# Reshaping a nanobody interface against KdsC

The starting design is a 113-residue nanobody (VHH) against KdsC, the 3-deoxy-D-manno-octulosonate 8-phosphate phosphatase of Gammaproteobacteria. It sits across the target's N-terminal helix and a neighbouring loop.

Target sequence: MQNRIEKAKKIKLLILDVDGVLTDAKLYFDEQGKEYKAFNVRDGLGIKLLQKAGIEVAVISGRASKPVELRMEMLGIKLVYLGQLDKGEAFKDIIAKVGCTADQAAHVGDDLIDLPVLIQVGLAIAVQDASEFILPYVDWQTHLTGGHGAVREVCDFILQAQGKMDGLVESFKKI

Starting nanobody: QVQLVESGGGLVQPGRSLRLSCAASGYDISDLLVAWYRQAPGKQRELVASITSGGRTRYADSVKGRFTISRDNGKNTVYLQMNSLKPEDTAVYYCNVPRYGYWGQGTQVTVSS

A model of the two together, with the target as the first chain:
């Protein structure tokens, strides 16, 4: 707990996987091959709160998907890397664009493809239902599962560790 | 400075038990997966057991049913209870935190009549 708080205080950038992190890892298709995705609205607010607090949010996905593009646009996420088979290269590009160190980045992942990012970041996080084979390499495993509030749990923790949550709560109480 | 210190090794007869301890200092390991590895002379280091922060365990097939890994986060310590020891269990046993590459110095376990 104490180490996790100290690492979270340094975070300027949260990098998220999509499938199994922002979603529950299910693929939904109709008979024409049209893909659907379900995103959690509570995660969405958590992301907007991080952005309001000056913390950048980025996404790296191994899949290219129109529903993901639309969701990222709705959330105002500009650093969107889709169809990435080598997430480690995407990570290097993101931190260069943000102008932060790897130690100032956090990543939430759920499976082996996330390891190249998880092993580099200062705060490595697995969702509750992540592959057991990434657990040796994370600082923290969430209580909530992917697509069911795990990302919101991370957002709230970072904001609390940085002492920014109280101010955000007060801003919503106005009027 | 972070240290992992193993203890509890020794010379025992086959069929007997030993309990290994891995005490961490300089870093709170309660949120981290901790593993026990072992290395016999002339062999590669192999995973023996691991335990997550939530207490979920995994074991190598060669030790299942005989070894039990546990943790006491209040003492910042992980244990390996080794029952029904065999000569094949003879090795140096290491405590490891894979996230940061922390290793202990190792403790010798020798199972011999």
């Amino acid at each position: 707990m104490q180490n996790r708080i100290e690492k979270a205080k340094k975070i300027k950038l949260l990098i998220l996987d999509v499938d199994g992190v922002l979603t529950d890892a299910k693929l939904y298709f109709d008979e024409q091959g049209k893909e659907y995705k379900a995103f959690n609205v509570r995660d969405g607010l958590g992301i907007k709160l991080l952005q309001k607090a000056g913390i950048e949010v980025a996404v790296i996905s191994g899949r290219a998907s129109k529903p993901v593009e639309l969701r990222m646009e709705m959330l105002g996420i500009k650093l969107v890397y889709l169809g990435q088979l080598d997430k480690g290269e995407a990570f290097k590009d993101i931190i260069a664009k943000v102008g932060c160190t790897a130690d100032q980045a956090a990543h939430v992942g759920d499976d082996l493809i996330d390891l190249p990012v998880l092993i580099q970041v200062g705060l490595a996080i697995a969702v509750q239902d992540a592959s057991e084979f990434i657990l040796p390499y994370v600082d923290w495993q969430t209580h909530l599962t992917g697509g069911h509030g795990a990302v919101r749990e991370v957002c709230d923790f970072i904001l609390q560790a940085q002492g920014k949550m109280d101010g955000l709560v007060e801003s919503f109480k106005k009027i | 400075q972070v240290q992992l210190v193993e203890s509890g090794g020794g010379l025992v007869q086959p069929g007997r038990s030993l309990r290994l301890s891995c005490a961490a200092s300089g870093y709170d390991i309660s949120d981290l997966l901790v593993a026990w590895y072992r290395q016999a002379p002339g062999k590669q280091r192999e995973l023996v057991a691991s335990i997550t922060s939530g207490g979920r365990t995994r074991y190598a097939d060669s030790v299942k049913g005989r070894f039990t890994i546990s943790r006491d986060n209040g003492k910042n310590t992980v244990y390996l209870q080794m029952n029904s020891l065999k000569p094949e269990d003879t090795a140096v046993y290491y405590c490891n935190v894979p996230r940061y590459g922390y290793w202990g110095q190792g403790t010798q376990v020798t199972v011999s009549s």

Numbering is sequential along each chain and follows no antibody scheme. CDR1 runs from the target's Met1, Asn3 and Arg4 across to Leu135 and Pro136. CDR3 covers the target loop from Pro136 to Asp139, while CDR2 reaches Glu132.

All structures and effects on binding described here are computed predictions, not laboratory measurements. Each trial is compared with the parent, meaning the best design so far.

## 1. D28T

Binder Asp28, in CDR1, hydrogen-bonds through its backbone to target Asn3. The D28T variant is predicted to bind far less tightly than the parent and is dropped.

It has no reliable docked position, so contacts cannot explain the loss. Threonine's branched side chain may disturb the loop's shape, or the lost charge may matter.

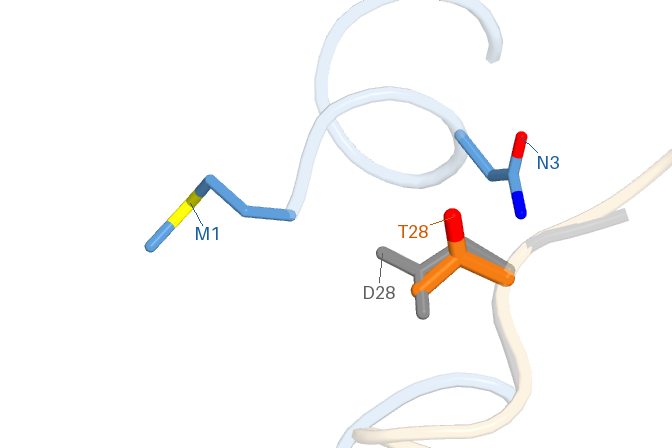
D28T is overlaid on the parent's pose, with the old side chain gray, the new one orange, and target Met1 and Asn3 blue. Throughout, dashed lines are the polar contacts of just the one model drawn; the text goes by what most predictions agree on, which may be fewer bonds.

## 2. L33F

Binder Leu33, in CDR1, rests against target Leu135 and Pro136. For L33F, the computed result is a gain in binding, and this variant becomes the parent.

Phe33 meets the same residues, and binder Tyr27 picks up a hydrogen bond to target Lys7. The broader ring probably covers the hydrophobic patch more fully.

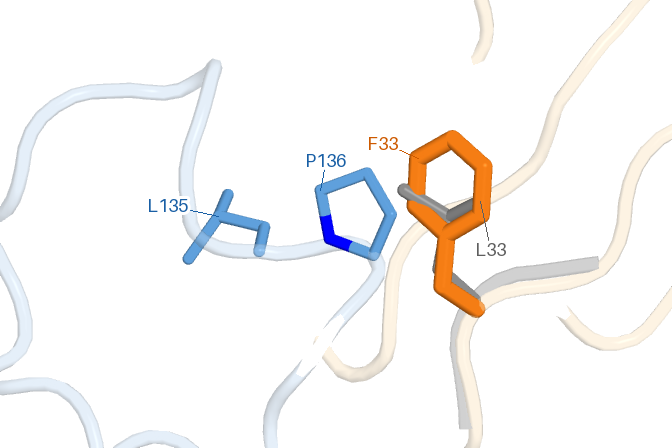
L33F is shown beside target Leu135 and Pro136.

## 3. D31E, S53G and G101D

Binder Asp31 in CDR1 forms a salt bridge with target Arg4. Binder Ser53 in CDR2 grazes target Gln141, and Gly101 in CDR3 has no lasting contact. D31E, S53G and G101D together give a better predicted binder, and all three carry forward.

Glu31 keeps the salt bridge, lies against Arg4 and hydrogen-bonds to the target's Met1 backbone. Gly53 and Asp101 make no persistent contact, and binder Tyr27 loses its bond to Lys7. Glutamate's longer reach is a plausible cause, but no substitution is isolated here.

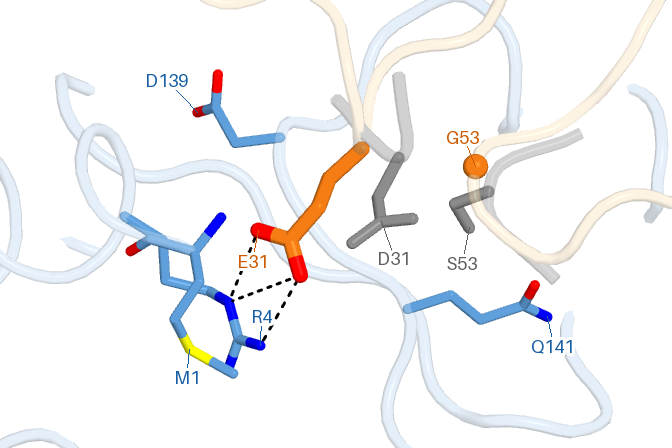
D31E and S53G are shown with target Met1, Arg4, Asp139 and Gln141.

## 4. E31F

E31F replaces the binder glutamate that engages target Met1 and Arg4. Compared with the parent, it produces looser modelled binding, so Glu31 stays.

Phe31 only skims target Met1, Arg4 and Asp139. A phenyl ring can supply neither the salt bridge nor the hydrogen bond, which likely explains the loss.

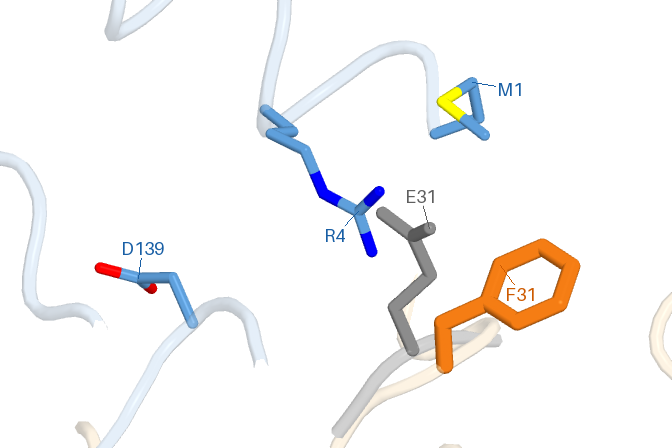
E31F is shown with target Met1, Arg4 and Asp139.

## 5. G54S

Binder Gly54, in CDR2, has no consistent contact with the target. With G54S, the predicted interaction is essentially unaffected, and the parent is retained.

Ser54 just brushes target Gln141, suggesting that a small side chain fits at this edge without contributing much.

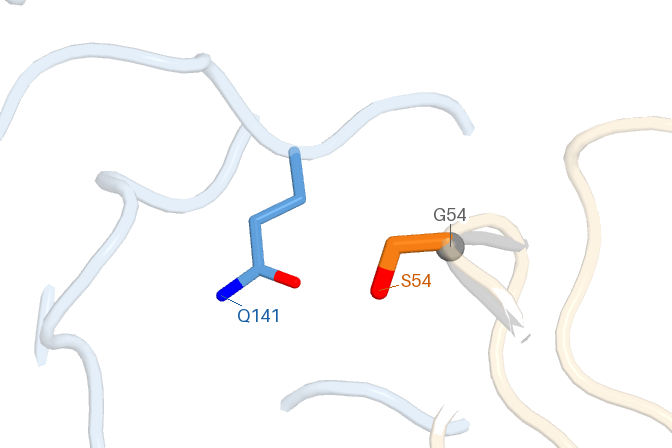
G54S is shown near target Gln141.

## 6. F33W

Binder Phe33 covers target Leu135 and Pro136. Consider F33W, which enlarges the ring: it is expected to worsen binding and is not kept.

Trp33 touches the same residues, so the contacts alone give no explanation. The indole may be too bulky to sit as comfortably.

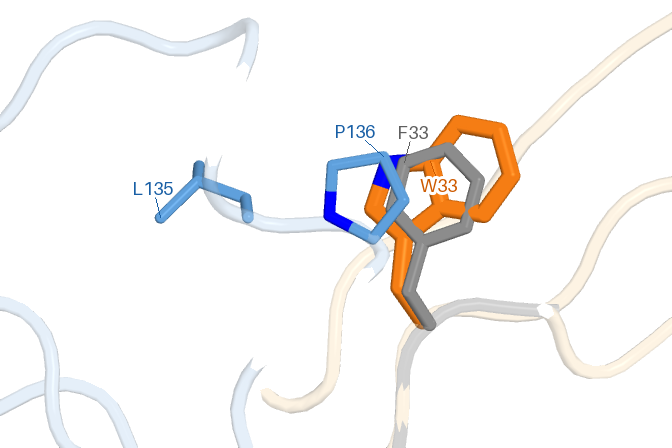
F33W is shown against target Leu135 and Pro136.

## 7. S30W

Binder Ser30, in CDR1, makes only glancing contact with target Met1. The S30W complex is predicted to be less tight than the parent's, so serine remains.

Trp30 merely grazes target Met1 and Gln2, although binder Asp28 now leans on Asn3. The large ring apparently finds nowhere to bury itself at the chain end.

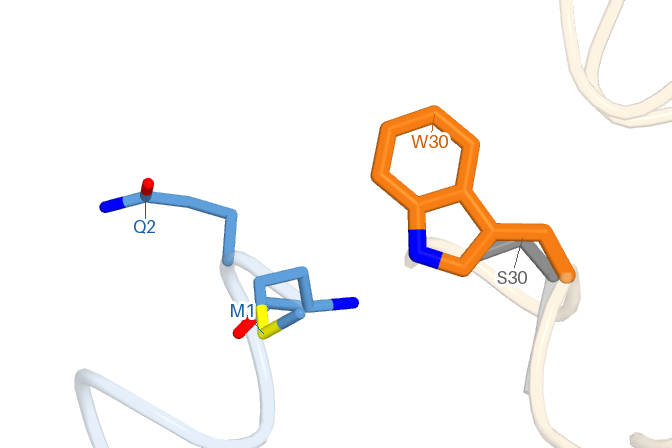
S30W is shown beside target Met1 and Gln2.

## 8. P98W

Binder Pro98, in CDR3, nestles against target Pro136 and Tyr137. For P98W, the result is a large loss in computed binding, and the parent stands.

Trp98 keeps those partners, and binder Arg99 even adds a hydrogen bond to the Tyr137 backbone. The contacts do not account for the drop, but proline's compact, rigid ring may be what holds CDR3 in shape.

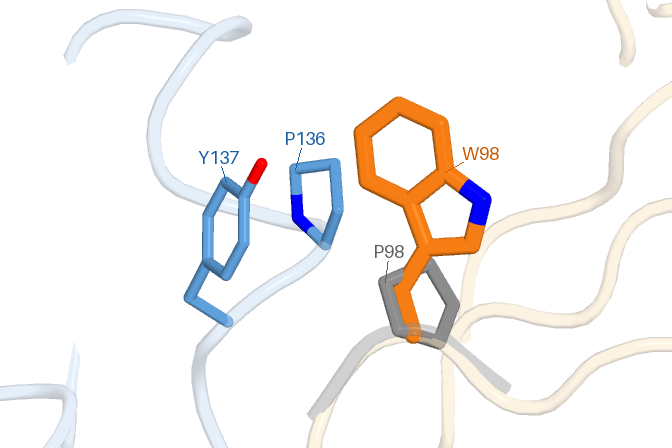
P98W is shown with target Pro136 and Tyr137.

## 9. R99V

Binder Arg99, in CDR3, hydrogen-bonds to the target backbone at Leu118 and Val121 and pairs backbone to backbone with Pro136. It also lies along Tyr137, Val138 and Asp139, forming a salt bridge with the last. R99V is a far worse predicted binder and is discarded.

No dependable binding position emerges. Short, nonpolar valine presumably cannot replace a long side chain that reaches backbone carbonyls while pairing with an acid.

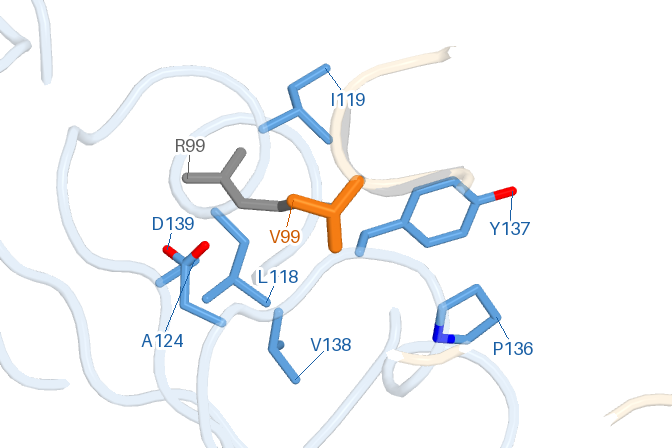
R99V is overlaid on the parent's pose near target Leu118, Pro136, Tyr137, Val138 and Asp139.

## 10. D28Y, L32V and F33W

In the binder's CDR1, the Asp28 backbone bonds to target Asn3, Leu32 rests on Asp139, and Phe33 covers Leu135 and Pro136. Combining D28Y, L32V and F33W produces much looser modelled binding, and none is kept.

Tyr28 retains the backbone bond and lies against Asn3, Trp33 meets the same patch, and binder Tyr100 settles against target Lys7. The shorter Val32 hardly reaches Val138 and Asp139. That weakened packing may add to the cost F33W shows alone, but the shares cannot be separated.

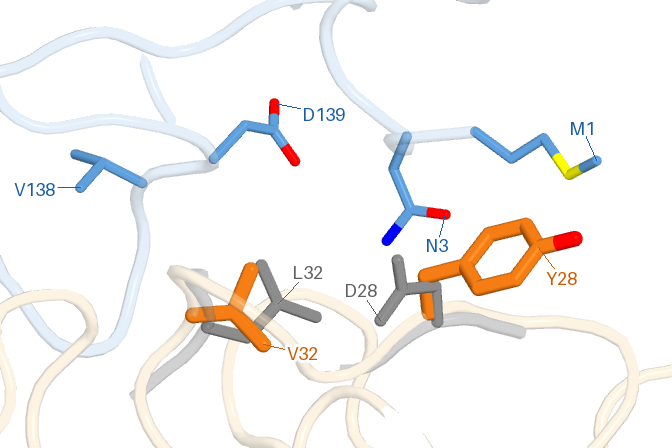
D28Y and L32V are shown with target Met1, Asn3, Val138 and Asp139.

## 11. Y100R

Binder Tyr100, in CDR3, hydrogen-bonds to target Lys7 and Asp139. With Y100R, the predicted interaction suffers, so tyrosine stays.

Arg100 loses those bonds, and both it and binder Arg99 sit near the positive Lys7. Binder Tyr27 gains a hydrogen bond to Lys7 and Asp28 contacts Asn3, but repulsion and the lost bonds probably outweigh these additions.

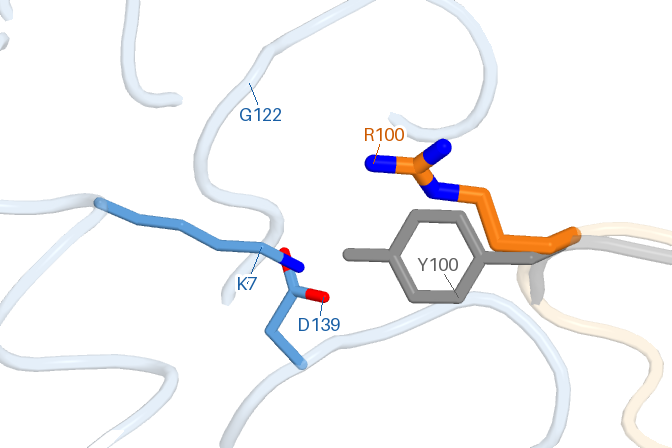
Y100R is shown with target Lys7, Gly122 and Asp139.

## 12. Y27R, L32I and Y100H

Binder Tyr27 and Leu32, in CDR1, lie against target Asn3 and Asp139 respectively, while binder Tyr100 bonds to Lys7 and Asp139. Taken together, Y27R, L32I and Y100H are expected to worsen binding greatly, and the parent is unchanged.

Arg27 hydrogen-bonds to Asn3 but, like binder Arg99, puts positive charge near Lys7. Ile32 only skims target Val138 and Asp139, and His100 bonds to Lys7 alone. Repulsion and a weaker hold on Asp139 could both contribute.

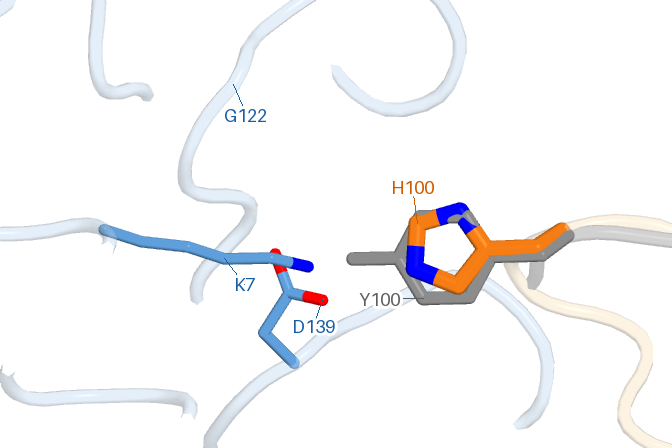
Y100H is shown with target Lys7, Gly122 and Asp139.

## 13. E31D, F33P and R58I

Binder Glu31 engages target Met1 and Arg4, Phe33 covers Leu135 and Pro136, and Arg58 in CDR2 forms a salt bridge with target Glu132. The variant with E31D, F33P and R58I is predicted to bind far less tightly and is rejected.

Its placement on the target is uncertain. A shorter acid, a proline in CDR1 and the loss of Glu132's charged partner are all suspects, and none can be singled out.

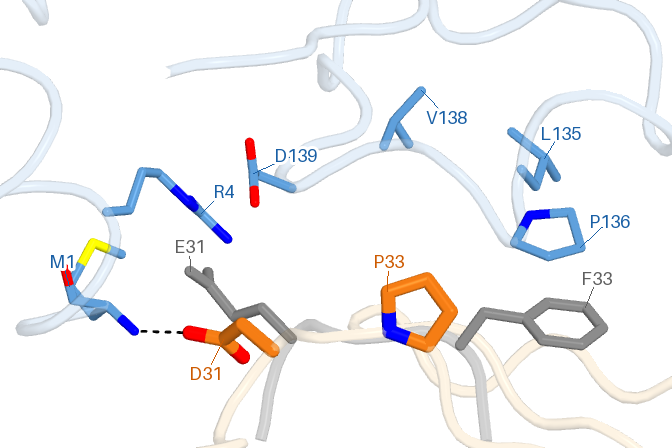
E31D and F33P are shown with target Met1, Arg4, Leu135 and Pro136.

## 14. P98N

P98N puts a polar residue where the binder's proline meets target Pro136 and Tyr137. The computed result is a large loss of binding, so Pro98 remains.

The variant cannot be placed reliably. With tryptophan and asparagine both faring badly, proline's particular shape or backbone constraint looks important.

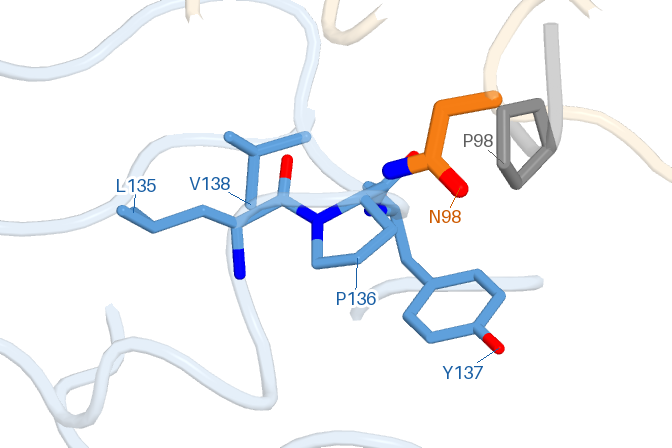
P98N is overlaid on the parent's pose beside target Leu135, Pro136, Tyr137 and Val138.

## 15. Y27H

Binder Tyr27 leans on Asn3 in the target's first helix. Y27H makes a better predicted binder and becomes the parent.

His27 keeps that packing and adds a hydrogen bond to Asn3. Binder Asp28 gives up its own backbone's bond to Asn3, but bonds to the target backbone at Met1 and Gln2 and rests against Gln2. Binder Tyr100 loses its hydrogen bond to Lys7. The smaller polar ring may let CDR1 settle around the start of the helix, where exposed backbone NH groups suit an aspartate.

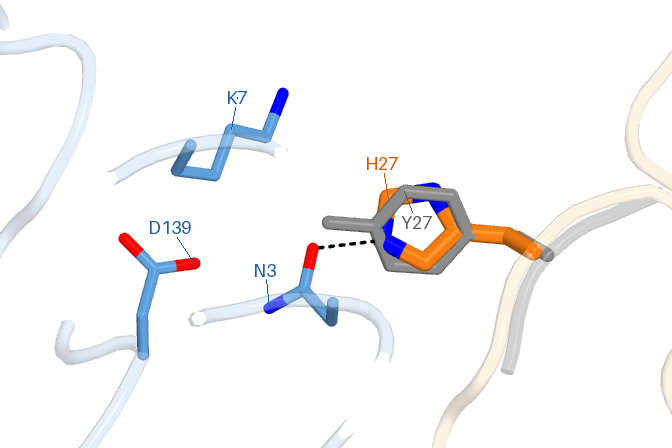
Y27H is shown with target Asn3, Lys7 and Asp139.

## 16. F33L

F33L restores the binder's original leucine where phenylalanine covers target Leu135 and Pro136. It produces far looser modelled binding, so Phe33 stays.

Leu33 touches the same patch, but binder Asp28 loses its packing against Gln2, and binder Ser30 loses a hydrogen bond it makes to the Met1 backbone in the parent. Phenylalanine may therefore help position the rest of CDR1.

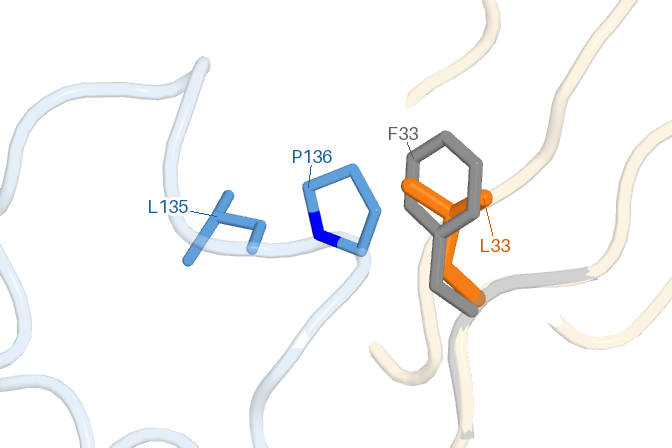
F33L is shown beside target Leu135 and Pro136.

## The best design and what this target wants

The best design comes from trial 15 and carries Y27H, D31E, L33F, S53G and G101D. It is predicted to bind far better than the start, with a confidently modelled interface.

Final nanobody: QVQLVESGGGLVQPGRSLRLSCAASGHDISELFVAWYRQAPGKQRELVASITGGGRTRYADSVKGRFTISRDNGKNTVYLQMNSLKPEDTAVYYCNVPRYDYWGQGTQVTVSS

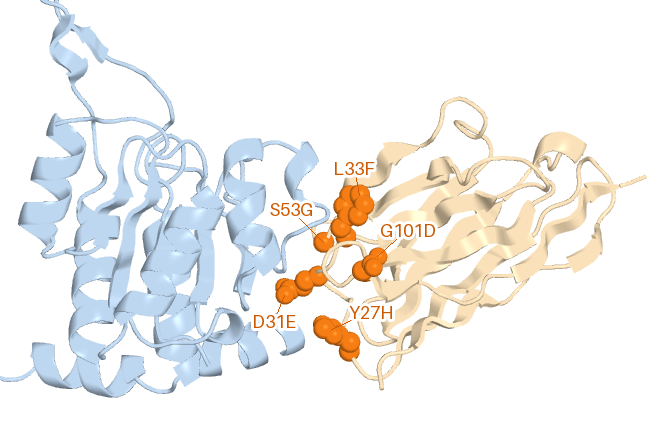
The final complex shows the target in pale blue and the binder in pale orange, with side chains that differ from the start as orange spheres.

At the target's N-terminus, the predictions favor a polar CDR1: histidine at binder position 27 for Asn3, Asp28 and Ser30 for the exposed backbone, and an acid at 31 for Arg4. Glutamate fills that role here, though its advantage over aspartate is never isolated. Over target Leu135 and Pro136, they favor phenylalanine at 33 above leucine or tryptophan.

Along the target loop, they favor keeping the binder's rigid Pro98 and long, positive Arg99, with Leu32 and Tyr100 meeting Asp139. Binder Arg58 pairs with target Glu132, although neither it nor Leu32 is tested alone. Binder positions 53, 54 and 101 look peripheral.

The predictions argue against threonine at 28, bulky aromatics at 30, 31 or 98, and added positive charge near target Lys7.